# Mutating a nanobody against ClpB

The target was the ATP-dependent chaperone ClpB from Marinithermus hydrothermalis.

Target sequence, possibly a single domain: MMQGMQHLDQTLYYLGRTDKEGTLDLVYLQGPEGKLAVVFTTRAGSEKVRPLIPYEVGAGLVVYAAKDWRDKEVLFRLMWDQGARQYLVDLDPEAKGKVRVYTVEEALAYIESHKRNSSCL

Starting nanobody, numbered sequentially along the chain: QVQLQESGGGLVQAGGSLRLTCALSERIPNIYSMGWFRQPPGKEREFVASLIWKTDRTHYTDSVKGRFTISRDNAENTLYLQMNSLKTEDTAVYYCAALEFVRGSDRPPFDYWGQGTQVTVSS

A model of the two together, with the target as the first chain:
């Protein structure tokens, strides 16, 4: 079921950098349930988090955008390849509510179904 | 190798107070947040409270707001949970946990959960 995946219908922003080989490396939260990727629905949201990332991890980070379905597929496959199975949307250090966790696998399925439908139309 | 150790649990009457402590065996340099979770008897582990390490901003599940306070001591790398006005529903094993920023490259895992401390609230 793809219910609750509406954040994927819009541009997503994320923090990353390229190494000297040109390979994109993302920033994650690591905890007891594993590695959590982070995406944002606004650029401003990503900018709130950037200063909280210590220099050893955060040096050289850039905000990227995943605009179309192909951009999003590349992003979420990269998460998978880098060992993340879950992700957060709009991590906000000032938020008072619960943080919802999503699965990369369900996001990839949602993306694939929308990518194929677009190709048919 | 970082280890998390909870202490301060015990048996207390409803309406009473306890203070839980989570000691870090060494510093976690890339820490984003730490938090408390609990596992009531026969139930799944649930979120209680969290603290953003660099800003001290806190978050609480609704059932503990106004009764529990999460805090820390920077000098000692220690996280606290002050639990006041305890209810029988607060009976659980309490765990501390940590989240840290990492890159996509592999990192040797450490145990991001503590071992847990039992809190039992009698009526």
């Amino acid at each position: 079921m793809m219910q609750g995946m509406q954040h994927l219908d819009q541009t997503l922003y994320y923090l990353g950098r390229t190494d000297k080989e040109g390979t994109l490396d993302l920033v994650y939260l690591q905890g007891p349930e594993g590695k959590l990727a982070v995406v944002f629905t606004t650029r401003a949201g990503s900018e709130k988090v950037r200063p909280l990332i210590p220099y050893e991890v955060g040096a050289g980070l850039v905000v990227y955008a995943a605009k179309d379905w192909r951009d999003k597929e590349v992003l979420f496959r990269l998460m998978w390849d880098q060992g993340a199975r879950q992700y957060l949307v709009d991590l906000d250090p000032e938020a008072k509510g619960k943080v919802r966790v999503y699965t990369v696998e369900e996001a990839l399925a949602y993306i694939e179904s929308h990518k194929r439908n677009s190709s048919c139309l | 190798q970082v280890q998390l150790q909870e202490s301060g649990g015990g048996l207390v009457q409803a309406g009473g107070s306890l203070r839980l402590t989570c000691a870090l065996s060494e510093r976690i340099p890339n820490i984003y947040s730490m938090g408390w979770f609990r596992q009531p008897p026969g139930k799944e582990r649930e979120f209680v409270a969290s603290l953003i390490w660099k800003t001290d901003r806190t978050h609480y599940t609704d059932s503990v707001k106004g009764r529990f306070t999460i805090s820390r001591d920077n000098a000692e790398n220690t996280l606290y949970l002050q639990m006041n006005s305890l209810k029988t529903e607060d009976t659980a094993v309490y765990y501390c946990a940590a989240l840290e920023f990492v890159r996509g490259s592999d990192r040797p895992p450490f145990d991001y959960w503590g071992q847990g401390t039992q809190v039992t609230v009698s009526s």

All structures and binding effects here came from a model, and experiments might show something different.

## Step 1: Glutamate in place of Arg103

With glutamate in place of Arg103 in the binder's CDR3, predicted binding was greatly reduced. The arginine had lain against the target's Arg17 and Val57, despite sharing the charge of Arg17. Reversing that charge might have seemed helpful, but the model could no longer place the nanobody reliably. A carboxylate may have been poorly suited to a partly nonpolar site near the target's Asp25. The starting design remained the incumbent, the best design so far.

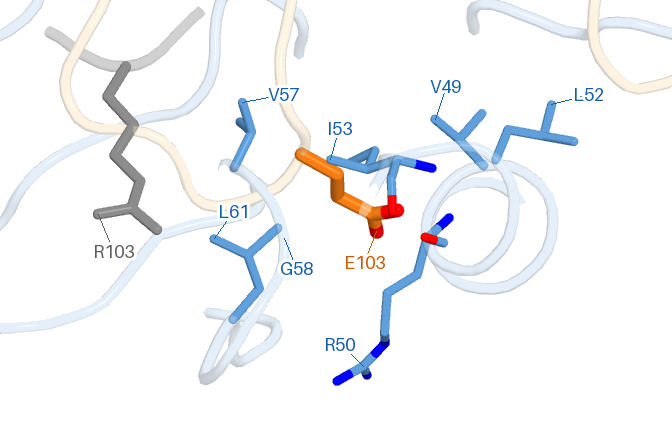
Glutamate in place of Arg103, overlaid on the earlier pose near target Ile53, Val57 and Leu61, with the old side chain gray, the new one orange and target residues blue. Dashes in these pictures mark polar contacts in a single prediction; some don't hold up in repeat predictions, and the text doesn't count them.

## Step 2: Lysine in place of Gly104

Lysine in place of Gly104 in CDR3 was predicted to be neutral. The glycine backbone had hydrogen-bonded to the target's Asp25, Leu26 and Lys35. Lysine kept the Asp25 bond, formed a salt bridge with target Asp19 and reached Gln82, but gave up the other backbone bonds. Gains and losses probably offset each other, and glycine stayed.

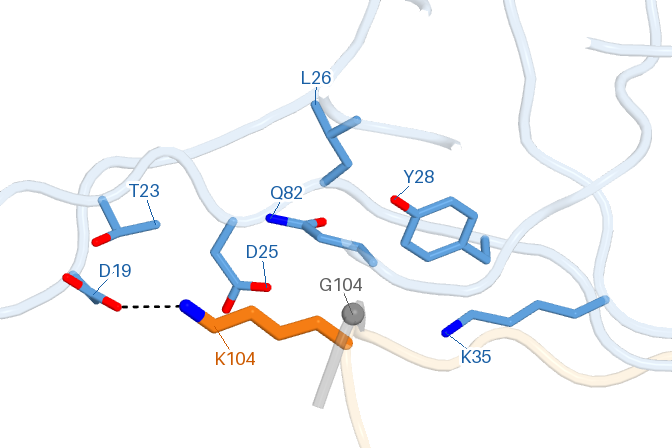
Lysine in place of Gly104, with target Asp19, Asp25, Leu26, Lys35 and Gln82.

## Step 3: Isoleucine in place of Val102

Isoleucine in place of Val102 in CDR3 left predicted binding essentially unchanged. Both residues paired their backbone with that of the target's Tyr28, while the larger side chain shifted its packing from Tyr28 and Gln30 to Gln30 and Lys35. Both are beta-branched and suit an extended backbone, which may explain the tolerance. The incumbent kept valine.

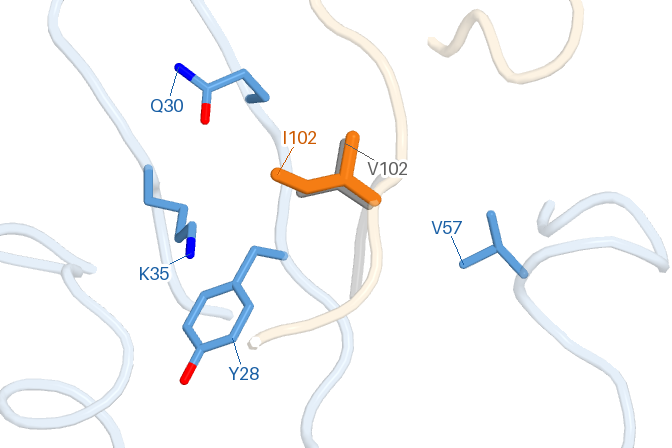
Isoleucine in place of Val102, with target Tyr28, Gln30 and Lys35.

## Step 4: Leucine in place of Phe101

Leucine in place of Phe101 in CDR3 was computed to be unfavorable. The ring had occupied a hydrophobic pocket formed by the target's Val27, Leu29, Val49, Leu52 and Ile53. Leucine touched Leu29, Ile53 and Pro54 but missed the rest, suggesting that it filled the pocket less well in this design. The mutation was discarded.

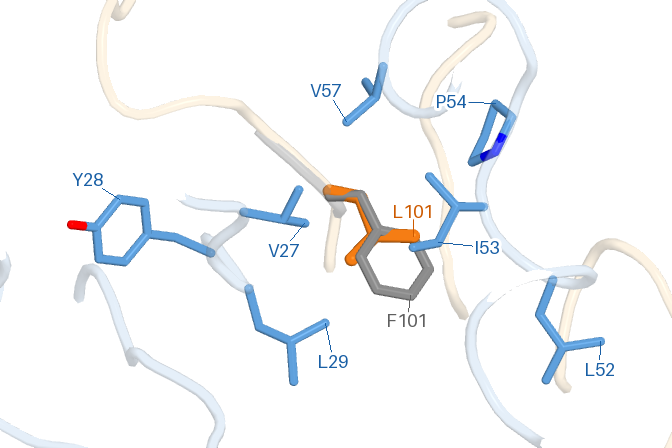
Leucine in place of Phe101, with target Val27, Leu29, Leu52, Ile53 and Pro54.

## Step 5: Serine in place of Phe101

Serine in place of Phe101 made the nanobody far less likely to bind, by the model. No dependable pose emerged. A small polar side chain presumably could not replace the nonpolar surface that the ring had buried between the target's strand and helix. The incumbent stood.

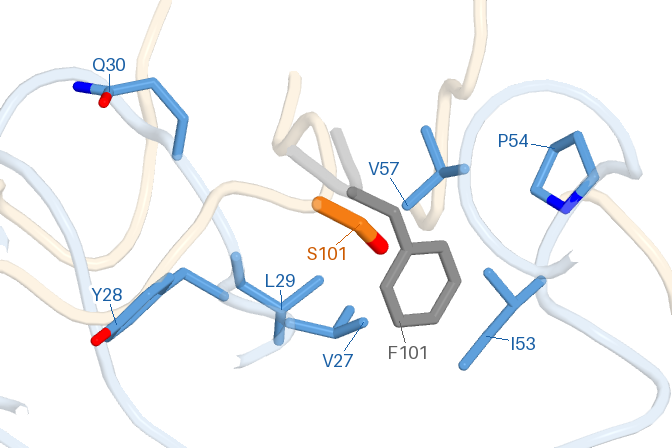
Serine in place of Phe101, overlaid on the earlier pose near target Val27, Leu29 and Ile53.

## Step 6: Asparagine in place of Tyr112

Predicted binding was improved by asparagine in place of Tyr112, at the end of CDR3. Tyrosine had rested on the target's Gln30, Gly31 and Pro32, whereas asparagine made a backbone hydrogen bond with Pro32. The binder's framework also engaged target Glu33, through a salt bridge from Arg45 and both packing and a hydrogen bond from Trp113. Removing the bulky ring may have let this target loop settle against the framework. This variant became the incumbent.

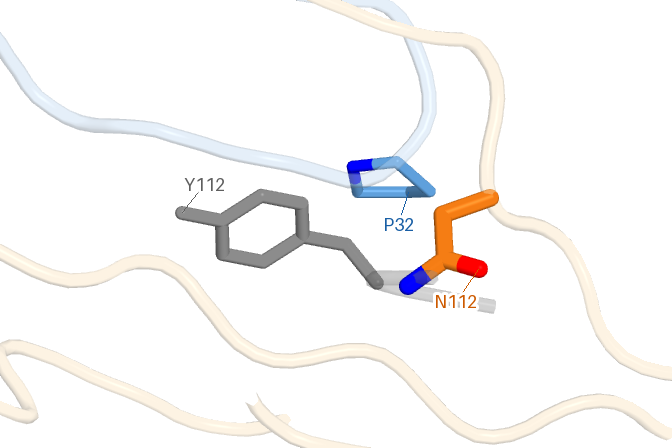
Asparagine in place of Tyr112 beside target Pro32, with the old binder superposed on the new pose.

## Step 7: Threonine in place of Asn112

Threonine in place of Asn112 had no clear effect on predicted binding. It only grazed the target's Pro32 and lacked the backbone hydrogen bond. The earlier gain therefore probably owed more to a compact side chain than to that bond. Asparagine was retained.

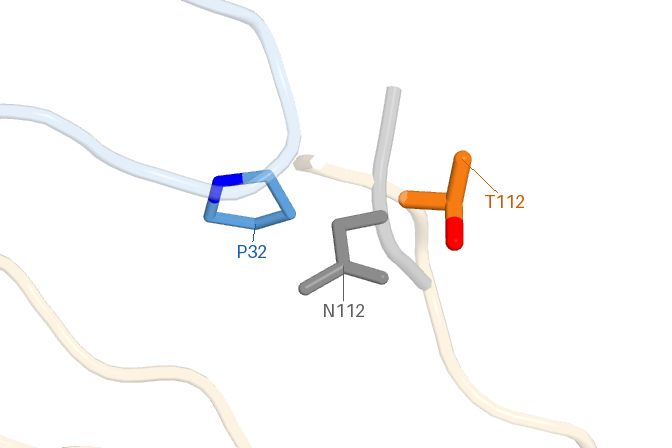
Threonine in place of Asn112, beside target Pro32.

## Step 8: Asparagine in place of Pro109

Asparagine in place of Pro109 in CDR3 was predicted to be beneficial. Proline had only brushed the target's Gln30, asparagine made no lasting contact, and the binder's Asn112 lost its bond to target Pro32. These contacts did not explain the gain, although releasing proline's backbone constraint may have helped the loop. The mutation joined Asn112 in the new incumbent.

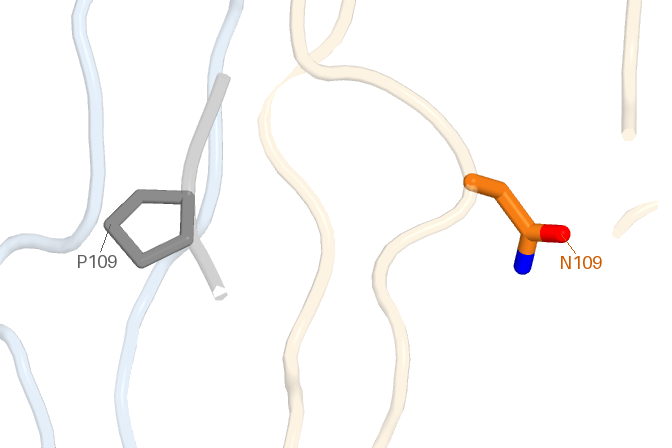
Asparagine in place of Pro109, with the old binder superposed on the new pose and no target residue near enough to draw.

## Step 9: Glutamine in place of Ser105

With glutamine in place of Ser105 in CDR3, predicted binding was about the same. Serine had hydrogen-bonded to the target's Asp25 through both backbone and side chain, while the longer glutamine scarcely reached it. Those bonds apparently added little, perhaps because water competed for them. Serine stayed.

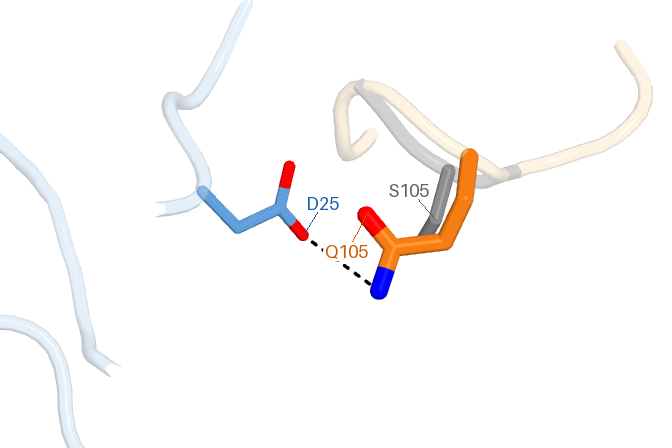
Glutamine in place of Ser105, beside target Asp25.

## Step 10: Lysine in place of Tyr32

Lysine in place of Tyr32 in CDR1 was predicted to be strongly deleterious. Tyrosine had covered the target's Leu29, Leu91 and Pro93, of which lysine retained only Leu29. The binder's Phe101 also slipped away from target Val49 and touched Pro54. A flexible, charged side chain was probably a poor substitute for a broad ring on this nonpolar patch. The incumbent kept tyrosine.

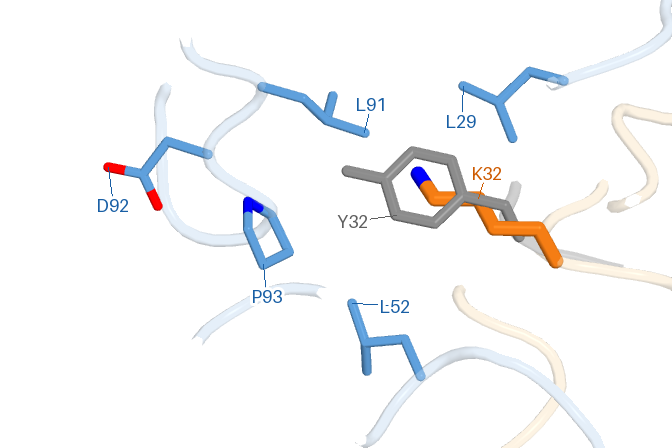
Lysine in place of Tyr32, with target Leu29, Leu91 and Pro93.

## Step 11: Isoleucine in place of Glu100

Isoleucine in place of Glu100 in CDR3 was computed to be neutral. The backbone pairing with the target's Gln30 survived, and the binder's Asn112 regained its bond to target Pro32. This position seemed to work through its main chain, with little need for a charge. The mutation was not adopted.

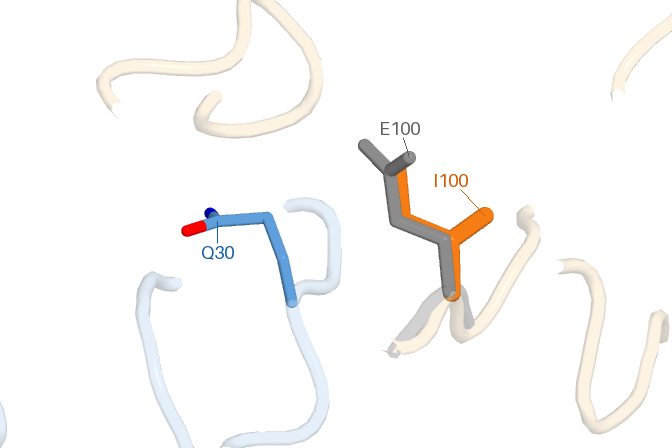
Isoleucine in place of Glu100, beside target Gln30.

## Step 12: Phenylalanine in place of Arg103

Phenylalanine in place of Arg103 made the nanobody more likely to bind, by the model. In the incumbent, arginine had pressed against the similarly charged target Arg17. The ring still touched Arg17 but also packed against Asp25, Val27 and Leu61, and the binder's Phe101 gained contact with target Leu91. Together with the glutamate result, this suggested that the site favored nonpolar packing over either charge. The variant became the incumbent, carrying Phe103, Asn109 and Asn112.

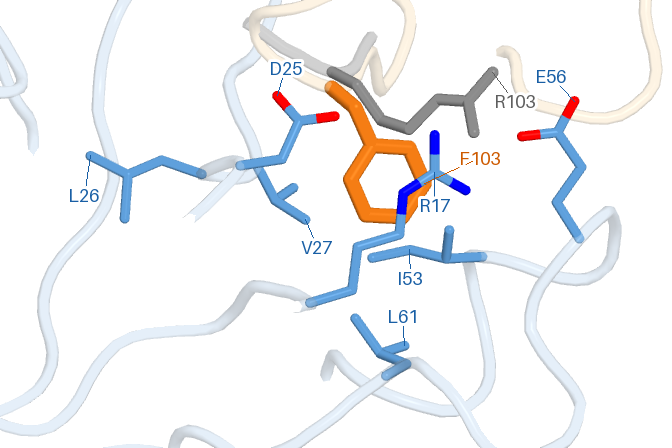
Phenylalanine in place of Arg103, with target Arg17, Asp25, Val27 and Leu61.

## Step 13: Threonine in place of Arg57

Predicted binding was unchanged by threonine in place of Arg57 in CDR2. The arginine, which had formed a salt bridge with target Glu94 in the starting design, by now lay against the positively charged Lys96. Threonine kept that packing without the like charge and hydrogen-bonded to the backbone of target Pro93. The apparent tidying brought no benefit, and arginine remained.

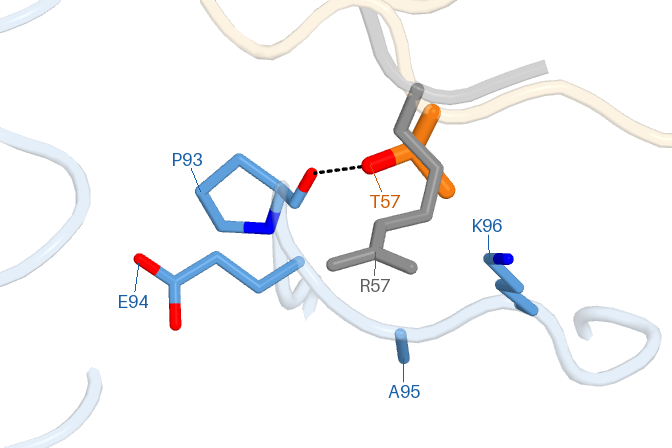
Threonine in place of Arg57, with target Pro93, Glu94 and Lys96.

## Step 14: Proline in place of Leu99

Proline in place of Leu99 in CDR3 reduced predicted binding. Leucine had lightly touched the target's Leu29, Gln30 and Gly31, and proline packed against Leu29, so the contacts offered no clear cause. Proline lacks an amide hydrogen and restricts the backbone, which may have strained the adjoining segment that paired with the target's strand. The mutation was dropped.

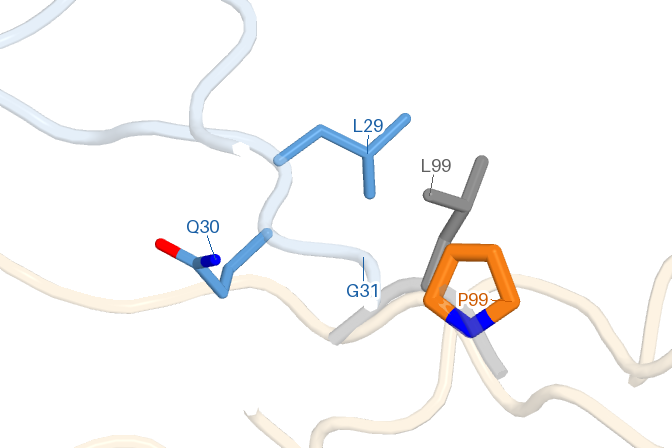
Proline in place of Leu99, with target Leu29, Gln30 and Gly31.

## Step 15: Asparagine in place of Arg57

Asparagine in place of Arg57 was predicted to be neutral. It exchanged arginine's contact with the target's Lys96 for a hydrogen bond to the Pro93 backbone. With arginine, threonine and asparagine faring alike, this CDR2 position appeared tolerant of polar side chains. The incumbent was unchanged.

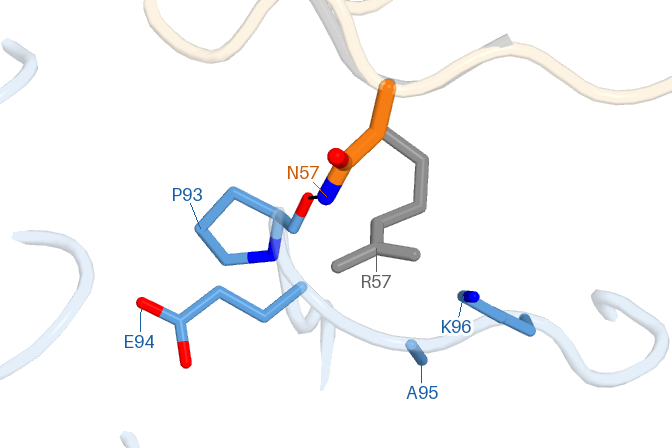
Asparagine in place of Arg57, with target Pro93 and Lys96.

## Step 16: Leucine in place of Phe103

Leucine in place of Phe103 left the nanobody about as likely to bind, by the model. It kept the ring's packing against the target's Arg17 and Val27 but not against Asp25 or Leu61. An uncharged, hydrophobic side chain thus seemed sufficient, whether aromatic or not. Phenylalanine was retained.

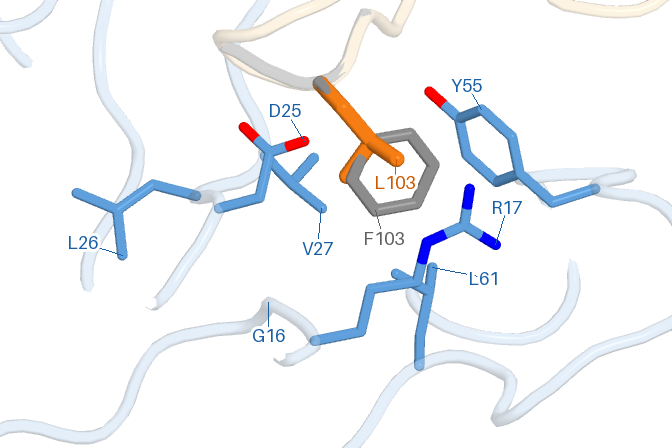
Leucine in place of Phe103, with target Arg17, Asp25, Val27 and Leu61.

## Step 17: Leucine in place of Phe101

Leucine in place of Phe101, now tested in the current incumbent, was computed to be neutral. It touched the target's Val27, Leu29 and Ile53 but lost Val49, Leu52 and Leu91. Elsewhere, binder Asp106 gained a salt bridge with target Arg17, while binder Val102 and Gly104 lost contacts with target Tyr28 and Lys35, respectively. The contrast with step 4 suggested that the intervening mutations had made a smaller hydrophobic residue tolerable, though which of them did so was not isolated. Phenylalanine stayed.

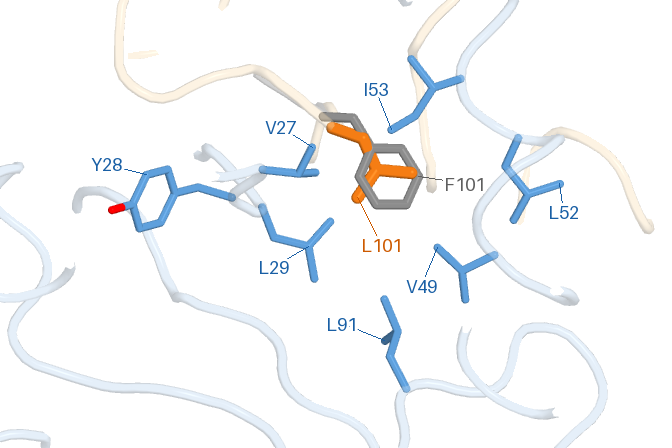
Leucine in place of Phe101, with target Val27, Leu29, Val49, Leu52, Ile53 and Leu91.

## The resulting design

The best design overall came from step 12, with phenylalanine in place of Arg103 and asparagine in place of both Pro109 and Tyr112. Its interface was modelled with confidence, and its predicted binding was greatly improved over the start.

Final sequence: QVQLQESGGGLVQAGGSLRLTCALSERIPNIYSMGWFRQPPGKEREFVASLIWKTDRTHYTDSVKGRFTISRDNAENTLYLQMNSLKTEDTAVYYCAALEFVFGSDRPNFDNWGQGTQVTVSS

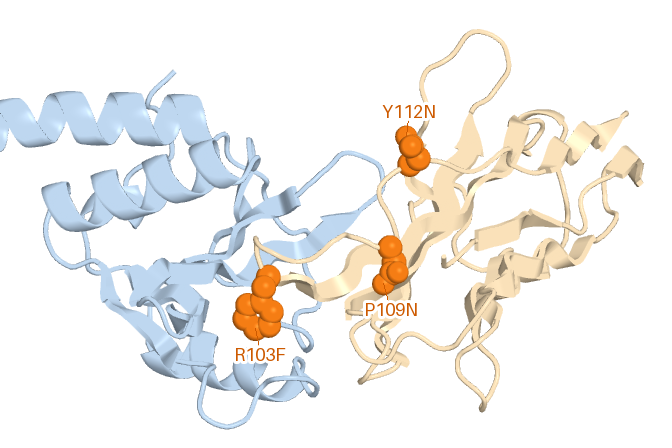
The final complex, with the target pale blue, the binder pale orange and the mutated side chains as orange spheres.

## What the target wants from a binder

The predictions favored a CDR3 whose backbone, at positions 100, 102 and 104, paired with the target's strand at Gln30, Tyr28 and Leu26. Side chains at those binder positions tolerated the changes tried.

Nonpolar side chains appeared to carry the interface. The model favored tyrosine at binder position 32, over target Leu29, Leu91 and Pro93, and a large hydrophobic residue at 101, where phenylalanine was more dependable than leucine. At 103, phenylalanine or leucine suited the patch around target Arg17 and Val27.

The predictions also preferred compact asparagine or threonine at binder position 112, near the framework's contacts with target Glu33, and asparagine over proline at 109. Positions 57 and 105 accepted other polar residues without gain. The choices to avoid, by the model, were lysine at 32, proline at 99, serine at 101 and a charge at 103, especially glutamate.